Side-chain swaps in a nanobody against a Eubacteriales helix-turn-helix protein

The chemical problem at this site was to cover a mostly helical surface where leucines, valine and glycines lie close to lysines and acidic residues. Burying nonpolar surface generally pays, but stripping water from a charge is costly unless it gets a partner. The target was a helix-turn-helix protein from Eubacteriales, possibly just one domain of it, and the binder was a nanobody.

Target sequence: MNMNDILRNKRKALNLTQEQVASYLGITAPAVNKWEKGLSCPDITLLPALARLLKTDPNTLLCFEENLSDQEIGVFLNEVSTAIKSDSFQRGFFLAMEQIREYPRCGKLKHSLALVLEGGLLTANLTEDECQKFTLQIDRL

Starting nanobody: EVQLVESGGGLVQTGDSLRLSCAASGSTDGIDAVAWFRQAPGKQRELVARVVLDIWAEYADFAKVRFTISRDTAKQTVYLQMSSLRPEDTAVYYCAVLQDRKYYWGQGTQVTVSS

Here is the predicted structure of the unmutated complex.
């Protein structure tokens, strides 16, 4: 379901026909049509070539998201909050970015960390320039 | 925008319990965090407790054992249950919510704890 929509949308964005995709992959156009209708899935061995053709990556095609439990997210939030309180806002911000780098596809973690960091800015002893810089970085999350 | 009204403050004795309420009205969509702060005379406002996305709670050291923050989203009300109150808990208590990346504040409710 999600894969079939991604395949169709990426193909159309590049102005490729189903026949052109099939030719590139060495398969038939009806096979590509079945993929886009959700009637079948591409063989896993085709994913690298398909991702390359569609200018994307295999995780996007597979609709992979890194889902953390609420308890796991809470541990990460505690670590960042503790770092802000016991060390500095800058240390907490660095730790938050490292946690996001570890789980780049977990939207709930990113959203939760942004909220914790915004709260930390309210109590931090930062210059106006530092506050503005961090605010912009947090807003990108 | 959201509007907040605190209630439940008052004069109590050492050791008493008290529950503060904060009614949220107006535009209440997009509230990502709820909190209680307090400010004693001559001191800076300090965090008492905060809940983020209903998944994570943070308490000040003085509150960890004695106070509990909770939220009833159906009633759009935030609570602070305080127990074992001490004279140093005397302060104006403020409700706050984070909505659309901005903090909104109530006007506060006075809590006075006598010995």
């Amino acid at each position: 379901m999600n894969m079939n929509d991604i395949l169709r949308n990426k193909r159309k964005a590049l102005n490729l026909t189903q026949e052109q995709v099939a030719s590139y992959l060495g398969i038939t156009a009806p096979a590509v049509n079945k993929w886009e209708k959700g009637l079948s899935c591409p063989d896993i061995t085709l994913l690298p070539a398909l991702a390359r053709l569609l200018k994307t990556d295999p995780n996007t095609l597979l609709c992979f998201e890194e889902n953390l439990s609420d308890q796991e997210i809470g541990v990460f939030l505690n670590e960042v909050s503790t770092a802000i309180k016991s060390d500095s806002f800058q240390r907490g911000f660095f730790l938050a970015m490292e946690q996001i780098r570890e789980y780049p596809r977990c939207g709930k973690l990113k959203h939760s960390l942004a909220l914790v960091l915004e709260g930390g800015l309210l109590t931090a002893n930062l210059t106006e320039d530092e506050c503005q810089k961090f605010t912009l970085q947090i807003d990108r999350l | 925008e959201v509007q907040l009204v605190e209630s439940g403050g008052g004069l109590v004795q050492t050791g008493d319990s008290l529950r503060l309420s904060c009614a949220a009205s107006g535009s209440t969509d997009g509230i990502d965090a709820v909190a209680w702060f307090r400010q004693a005379p001559g001191k800076q406002r300090e965090l008492v407790a905060r809940v983020v996305l209903d998944i994570w709670a943070e308490y000040a050291d003085f509150a960890k054992v004695r106070f509990t923050i909770s939220r009833d989203t159906a009633k759009q009300t935030v609570y602070l249950q305080m127990s074992s109150l001490r004279p140093e808990d005397t302060a104006v208590y403020y409700c706050a919510v984070l909505q659309d990346r901005k903090y909104y504040w109530g006007q506060g409710t006075q809590v006075t704890v006598s010995s």

Residues are numbered sequentially along each chain, without an antibody numbering scheme. All structures and changes in binding were computed, and none was checked by experiment. A script chose the swaps and made each variant from the incumbent, meaning the best design up to that point.

The first variant was W56F, in CDR2. The tryptophan lay against target G74, L77, N78, S81 and V116 and formed a hydrogen bond with N78. Binding under W56F was predicted to be impaired. The variant could not be placed reliably on the target, so its contacts were unknown. Phenylalanine has a smaller ring system and no NH, and may have fitted this broad patch less well.

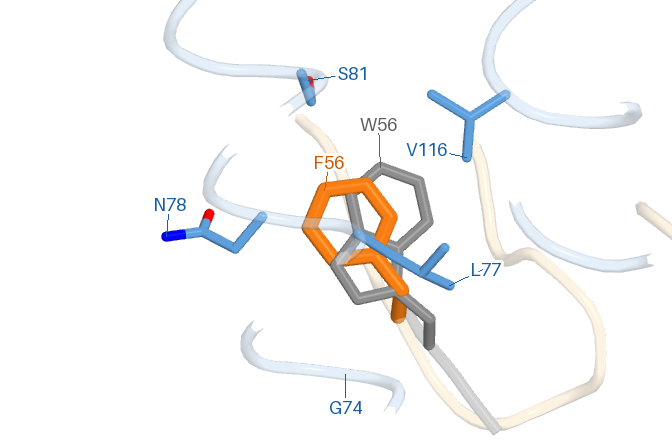
W56F near target G74, L77, N78, S81 and V116, with the old side chain gray, the new one orange and target residues blue. Throughout, dashed lines are the polar contacts of just the one model drawn; the text counts only contacts that most of the models share.

W56V put a short, branched side chain in place of the same tryptophan, which reached from target G74 to V116. Once it was made, the modelled interaction was undermined. Again no trustworthy arrangement emerged, but the result suggested that hydrophobic character alone was not enough here.

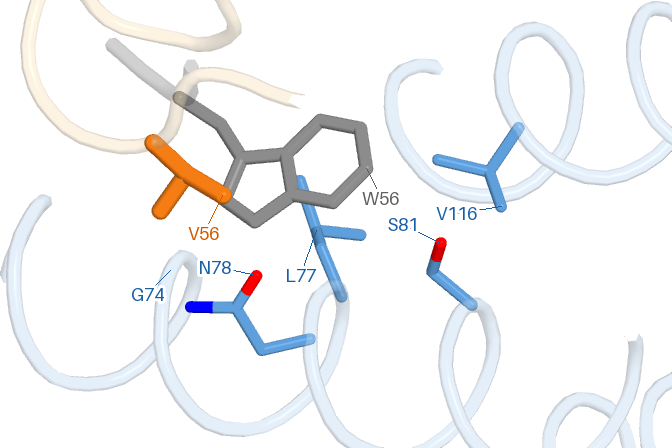
W56V beside target G74, L77, N78, S81 and V116.

R50I replaced a CDR2 arginine that only grazed target G119. Under this swap the interface was expected to become weaker, and the starting design remained the incumbent. With so faint an original contact and no dependable model of the new complex, the contacts did not explain the loss.

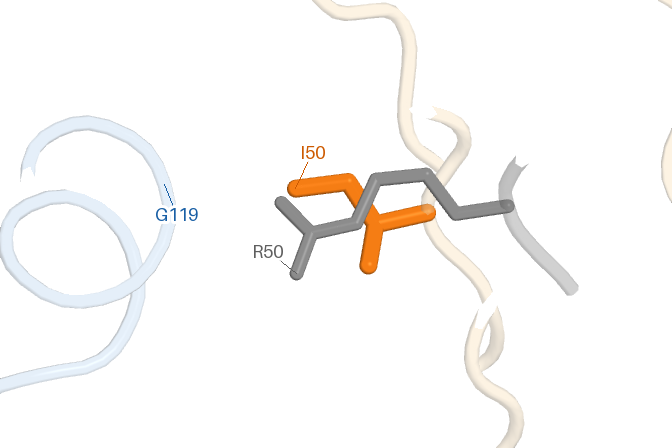
R50I beside target G119.

L98Y and Y103W came together in CDR3, where the leucine had rested on target L115 and the tyrosine on target L122. With both acquired, the complex was predicted to be far more stable, and this variant became the incumbent. Y98 touched target L115 and E118, while W103 covered target G119 and L122. Elsewhere, binder F37 met target L122, and binder R50 settled against target G119 and hydrogen bonded to the backbone of V116, although binder R101 lost its salt bridge to target E118. The larger rings plausibly helped seat the nanobody along this helix, where glycine leaves room for a flat indole, but neither swap was tested alone.

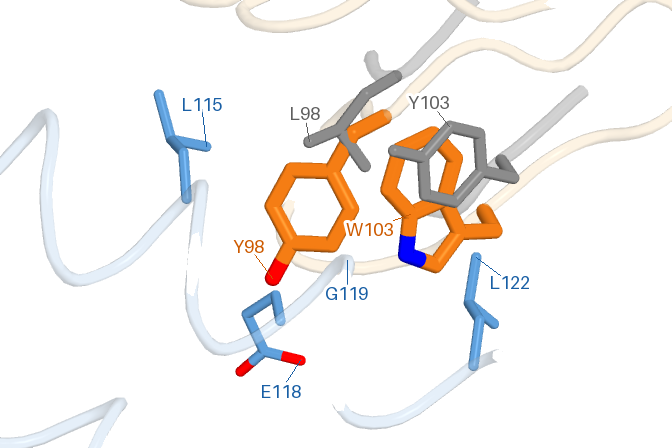
L98Y and Y103W with target L115, E118, G119 and L122.

Y98A then cut the new tyrosine, which touched target L115 and E118, back to a methyl group. Relative to the incumbent, it probably bound better according to the prediction, and it was carried forward. A98 hardly reached target L115, but binder D32, V52 and R101 gained contact with target H111, S112 and E118, respectively. Some packing was lost, that of binder R50 on target G119, E58 on K85 and R101 on D139. A small residue may have let the neighboring loops settle more favorably. The tyrosine was evidently dispensable, which hinted that W103 had mattered in the previous gain.

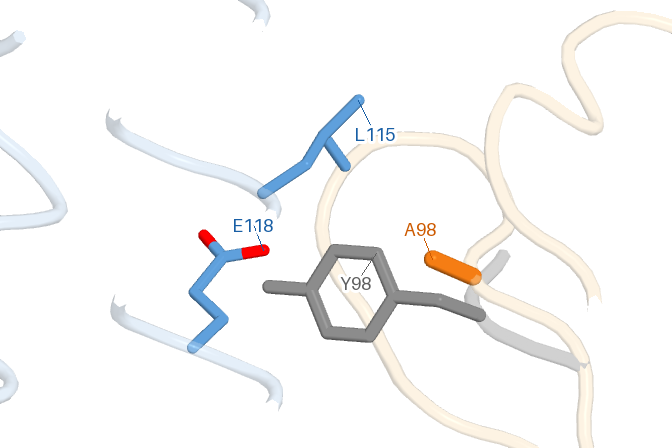
Y98A beside target L115 and E118.

A33L enlarged a CDR1 alanine that just brushed target L115. Predicted binding under A33L was improved, and the swap joined the incumbent. L33 now packed against that leucine, and binder V52, L53 and R101 picked up target L77, K108 and H111, respectively. In exchange, binder F37 left target L122, binder L53 left target L115, and binder W56 lost its hydrogen bond to target N78. The likely benefit was better burial of an exposed leucine by another aliphatic side chain.

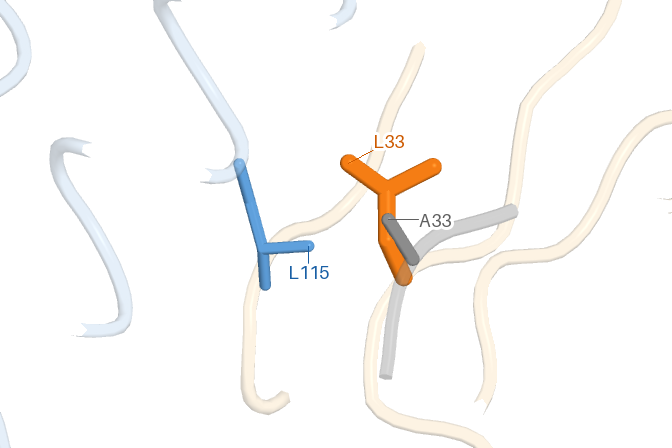
A33L beside target L115.

W56R changed the tryptophan that still lay across target G74, L77, N78, S81 and V116. Once arginine was in place, the computed interaction was severely undermined. R56 only skimmed target G74 and V75. Binder R50 traded its hydrogen bond with the target V116 backbone for one with S81, and binder E58 lost its salt bridge to target K85. A flexible, charged chain was presumably a poor substitute for a rigid ring over a partly nonpolar patch.

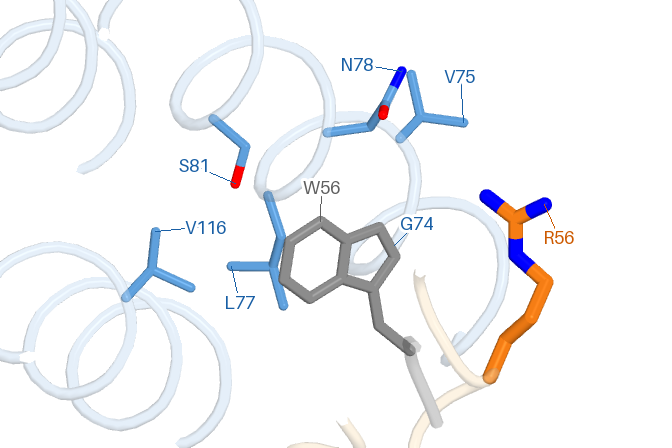
W56R with target G74, V75, L77, N78, S81 and V116.

D29A removed a CDR1 carboxylate that had no lasting contact with the target. The interface was expected to become neither stronger nor weaker, so the incumbent stayed. Alanine made no regular contact either, consistent with a position outside the binding surface.

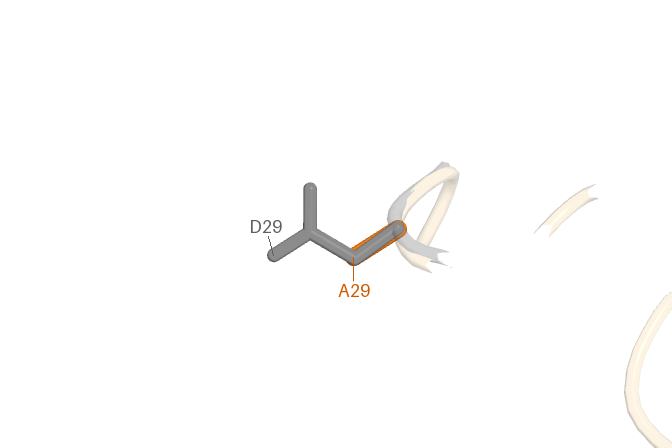
D29A, with no target residue close enough to be drawn.

K102R exchanged one positive side chain for another at a CDR3 position that did not steadily touch the target. With arginine there, the modelled complex was about as stable as before, and the swap was not kept. R102 found no partner, which probably explained the indifference.

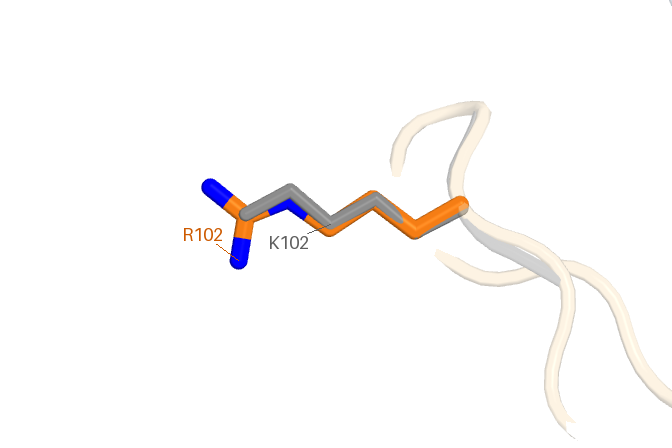
K102R, with no target residue within drawing range.

R101I altered the adjacent CDR3 arginine, which lay along target H111, A114 and E118, formed a salt bridge with E118 and hydrogen bonded to the backbone of I138. Relative to the incumbent, this variant was predicted to bind far worse. Isoleucine retained only the packing on target E118. Binder W56 recovered its hydrogen bond to target N78, and binder L53 its contact with target L115, without making up the difference. Arginine likely suited this spot because its long stem could pack while its charged tip satisfied both a carboxylate and a backbone carbonyl.

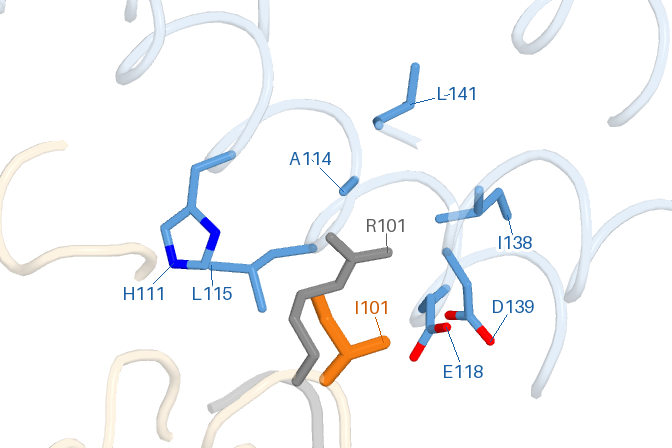
R101I among target H111, A114, L115, E118, I138, D139 and L141.

W56H put an imidazole where the indole covered target G74, L77, N78, S81 and V116. Binding under W56H was computed to be greatly impaired. Histidine touched target G74 and hydrogen bonded to N78 but no longer packed on L77, S81 or V116, and binder R50 again moved its hydrogen bond from target V116 to S81. Together with the phenylalanine, valine and arginine results, this suggested that the breadth of the indole mattered more than the bond to N78.

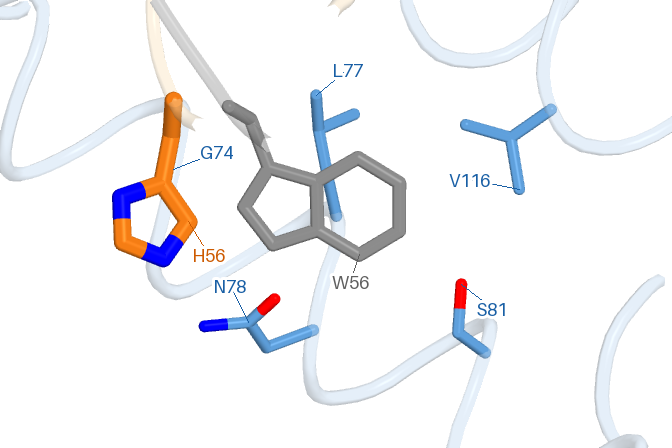
W56H beside target G74, L77, N78, S81 and V116.

R50Y and E58Y were paired in CDR2. The arginine had touched target V116 and bonded to its backbone, while the glutamate had a hydrogen bond to target S81 and a salt bridge to K85. Once both swaps were made, the predicted interaction was badly undermined. Y50 rested on target G119, Y58 scarcely reached target S81 and T123, and those polar links were gone. New framework contacts, binder F37 on target L122 and binder L47 on target T123, did not compensate. Losing the polar links was a plausible cause, though this variant could not divide the blame between the swaps.

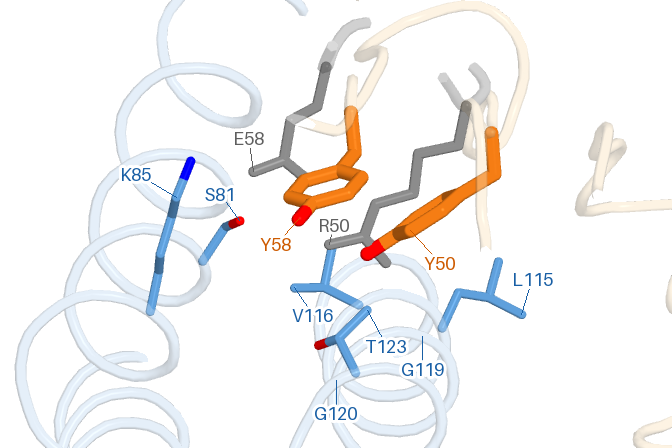
R50Y and E58Y with target S81, K85, L115, V116, G119, G120 and T123.

D100G removed the side chain of a CDR3 aspartate with no persistent target contact. Under it, the modelled interface became neither stronger nor weaker, and the incumbent was retained. Glycine came only marginally into contact with target H111 and L115, so apparently little was lost or gained.

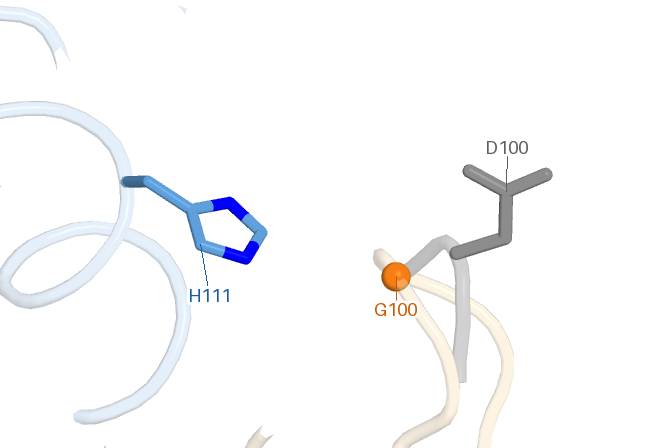
D100G beside target H111.

Y59F took the hydroxyl off a CDR2 tyrosine that had no regular partner on the target. With this change, the complex was expected to be about as stable as before, and it was not carried forward. Phenylalanine also stayed out of steady contact, so the hydroxyl probably contributed little to the interface.

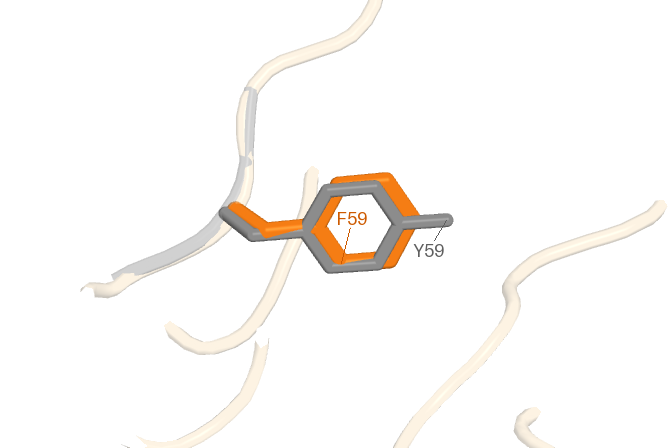
Y59F, with no target residue near enough to show.

R50I was tried again, now in a background where the arginine touched target V116 and hydrogen bonded to its backbone. Relative to the incumbent, it was predicted to bind about the same and was not adopted. I50 made no lasting target contact, and binder K64 came near the like-charged target K85. The contacts did not explain why this swap was tolerated here after hurting the starting design. Perhaps the revised CDR1 and CDR3 made the nanobody less dependent on R50. That would also point to E58Y, or to the bulk of Y50, as the trouble in the double tyrosine variant.

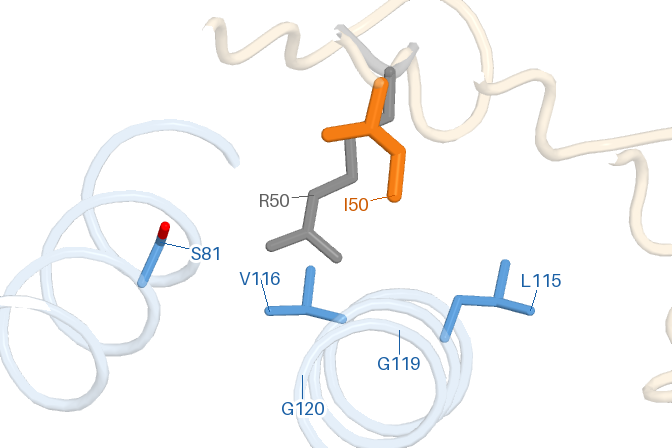
R50I with target S81, L115, V116, G119 and G120.

The best design overall carried A33L, L98A and Y103W. It was predicted to bind far better than the start, and its interface was modelled with confidence.

Final nanobody: EVQLVESGGGLVQTGDSLRLSCAASGSTDGIDLVAWFRQAPGKQRELVARVVLDIWAEYADFAKVRFTISRDTAKQTVYLQMSSLRPEDTAVYYCAVAQDRKWYWGQGTQVTVSS

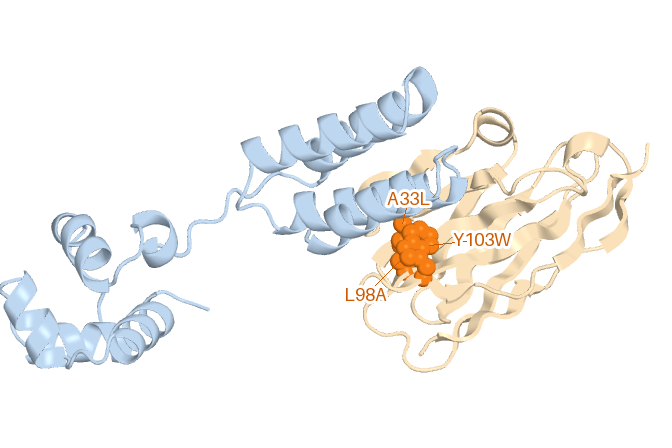
The whole final complex, with the target pale blue, the binder pale orange and the side chains that differ from the start as orange spheres.

For this target, the predictions favored tryptophan at binder position 56, spanning target G74, L77, N78, S81 and V116, and arginine at 101, engaging target E118 and the backbone of I138. They favored leucine at 33 against target L115, with alanine preferred to tyrosine at 98. Tryptophan at 103 over target G119 and L122 and glutamate at 58 beside target S81 and K85 also looked useful, though both were changed only in paired swaps. Binder V52, L53 and I55 supplied further aliphatic packing but were never varied.

The swaps tried at binder positions 29, 59, 100 and 102 made little predicted difference, and the need for arginine at 50 depended on the background. What the predictions argued against was putting a smaller or charged residue at 56, trading the arginine at 101 for a short hydrophobic side chain, and replacing the charged residues at 50 and 58 with tyrosines together.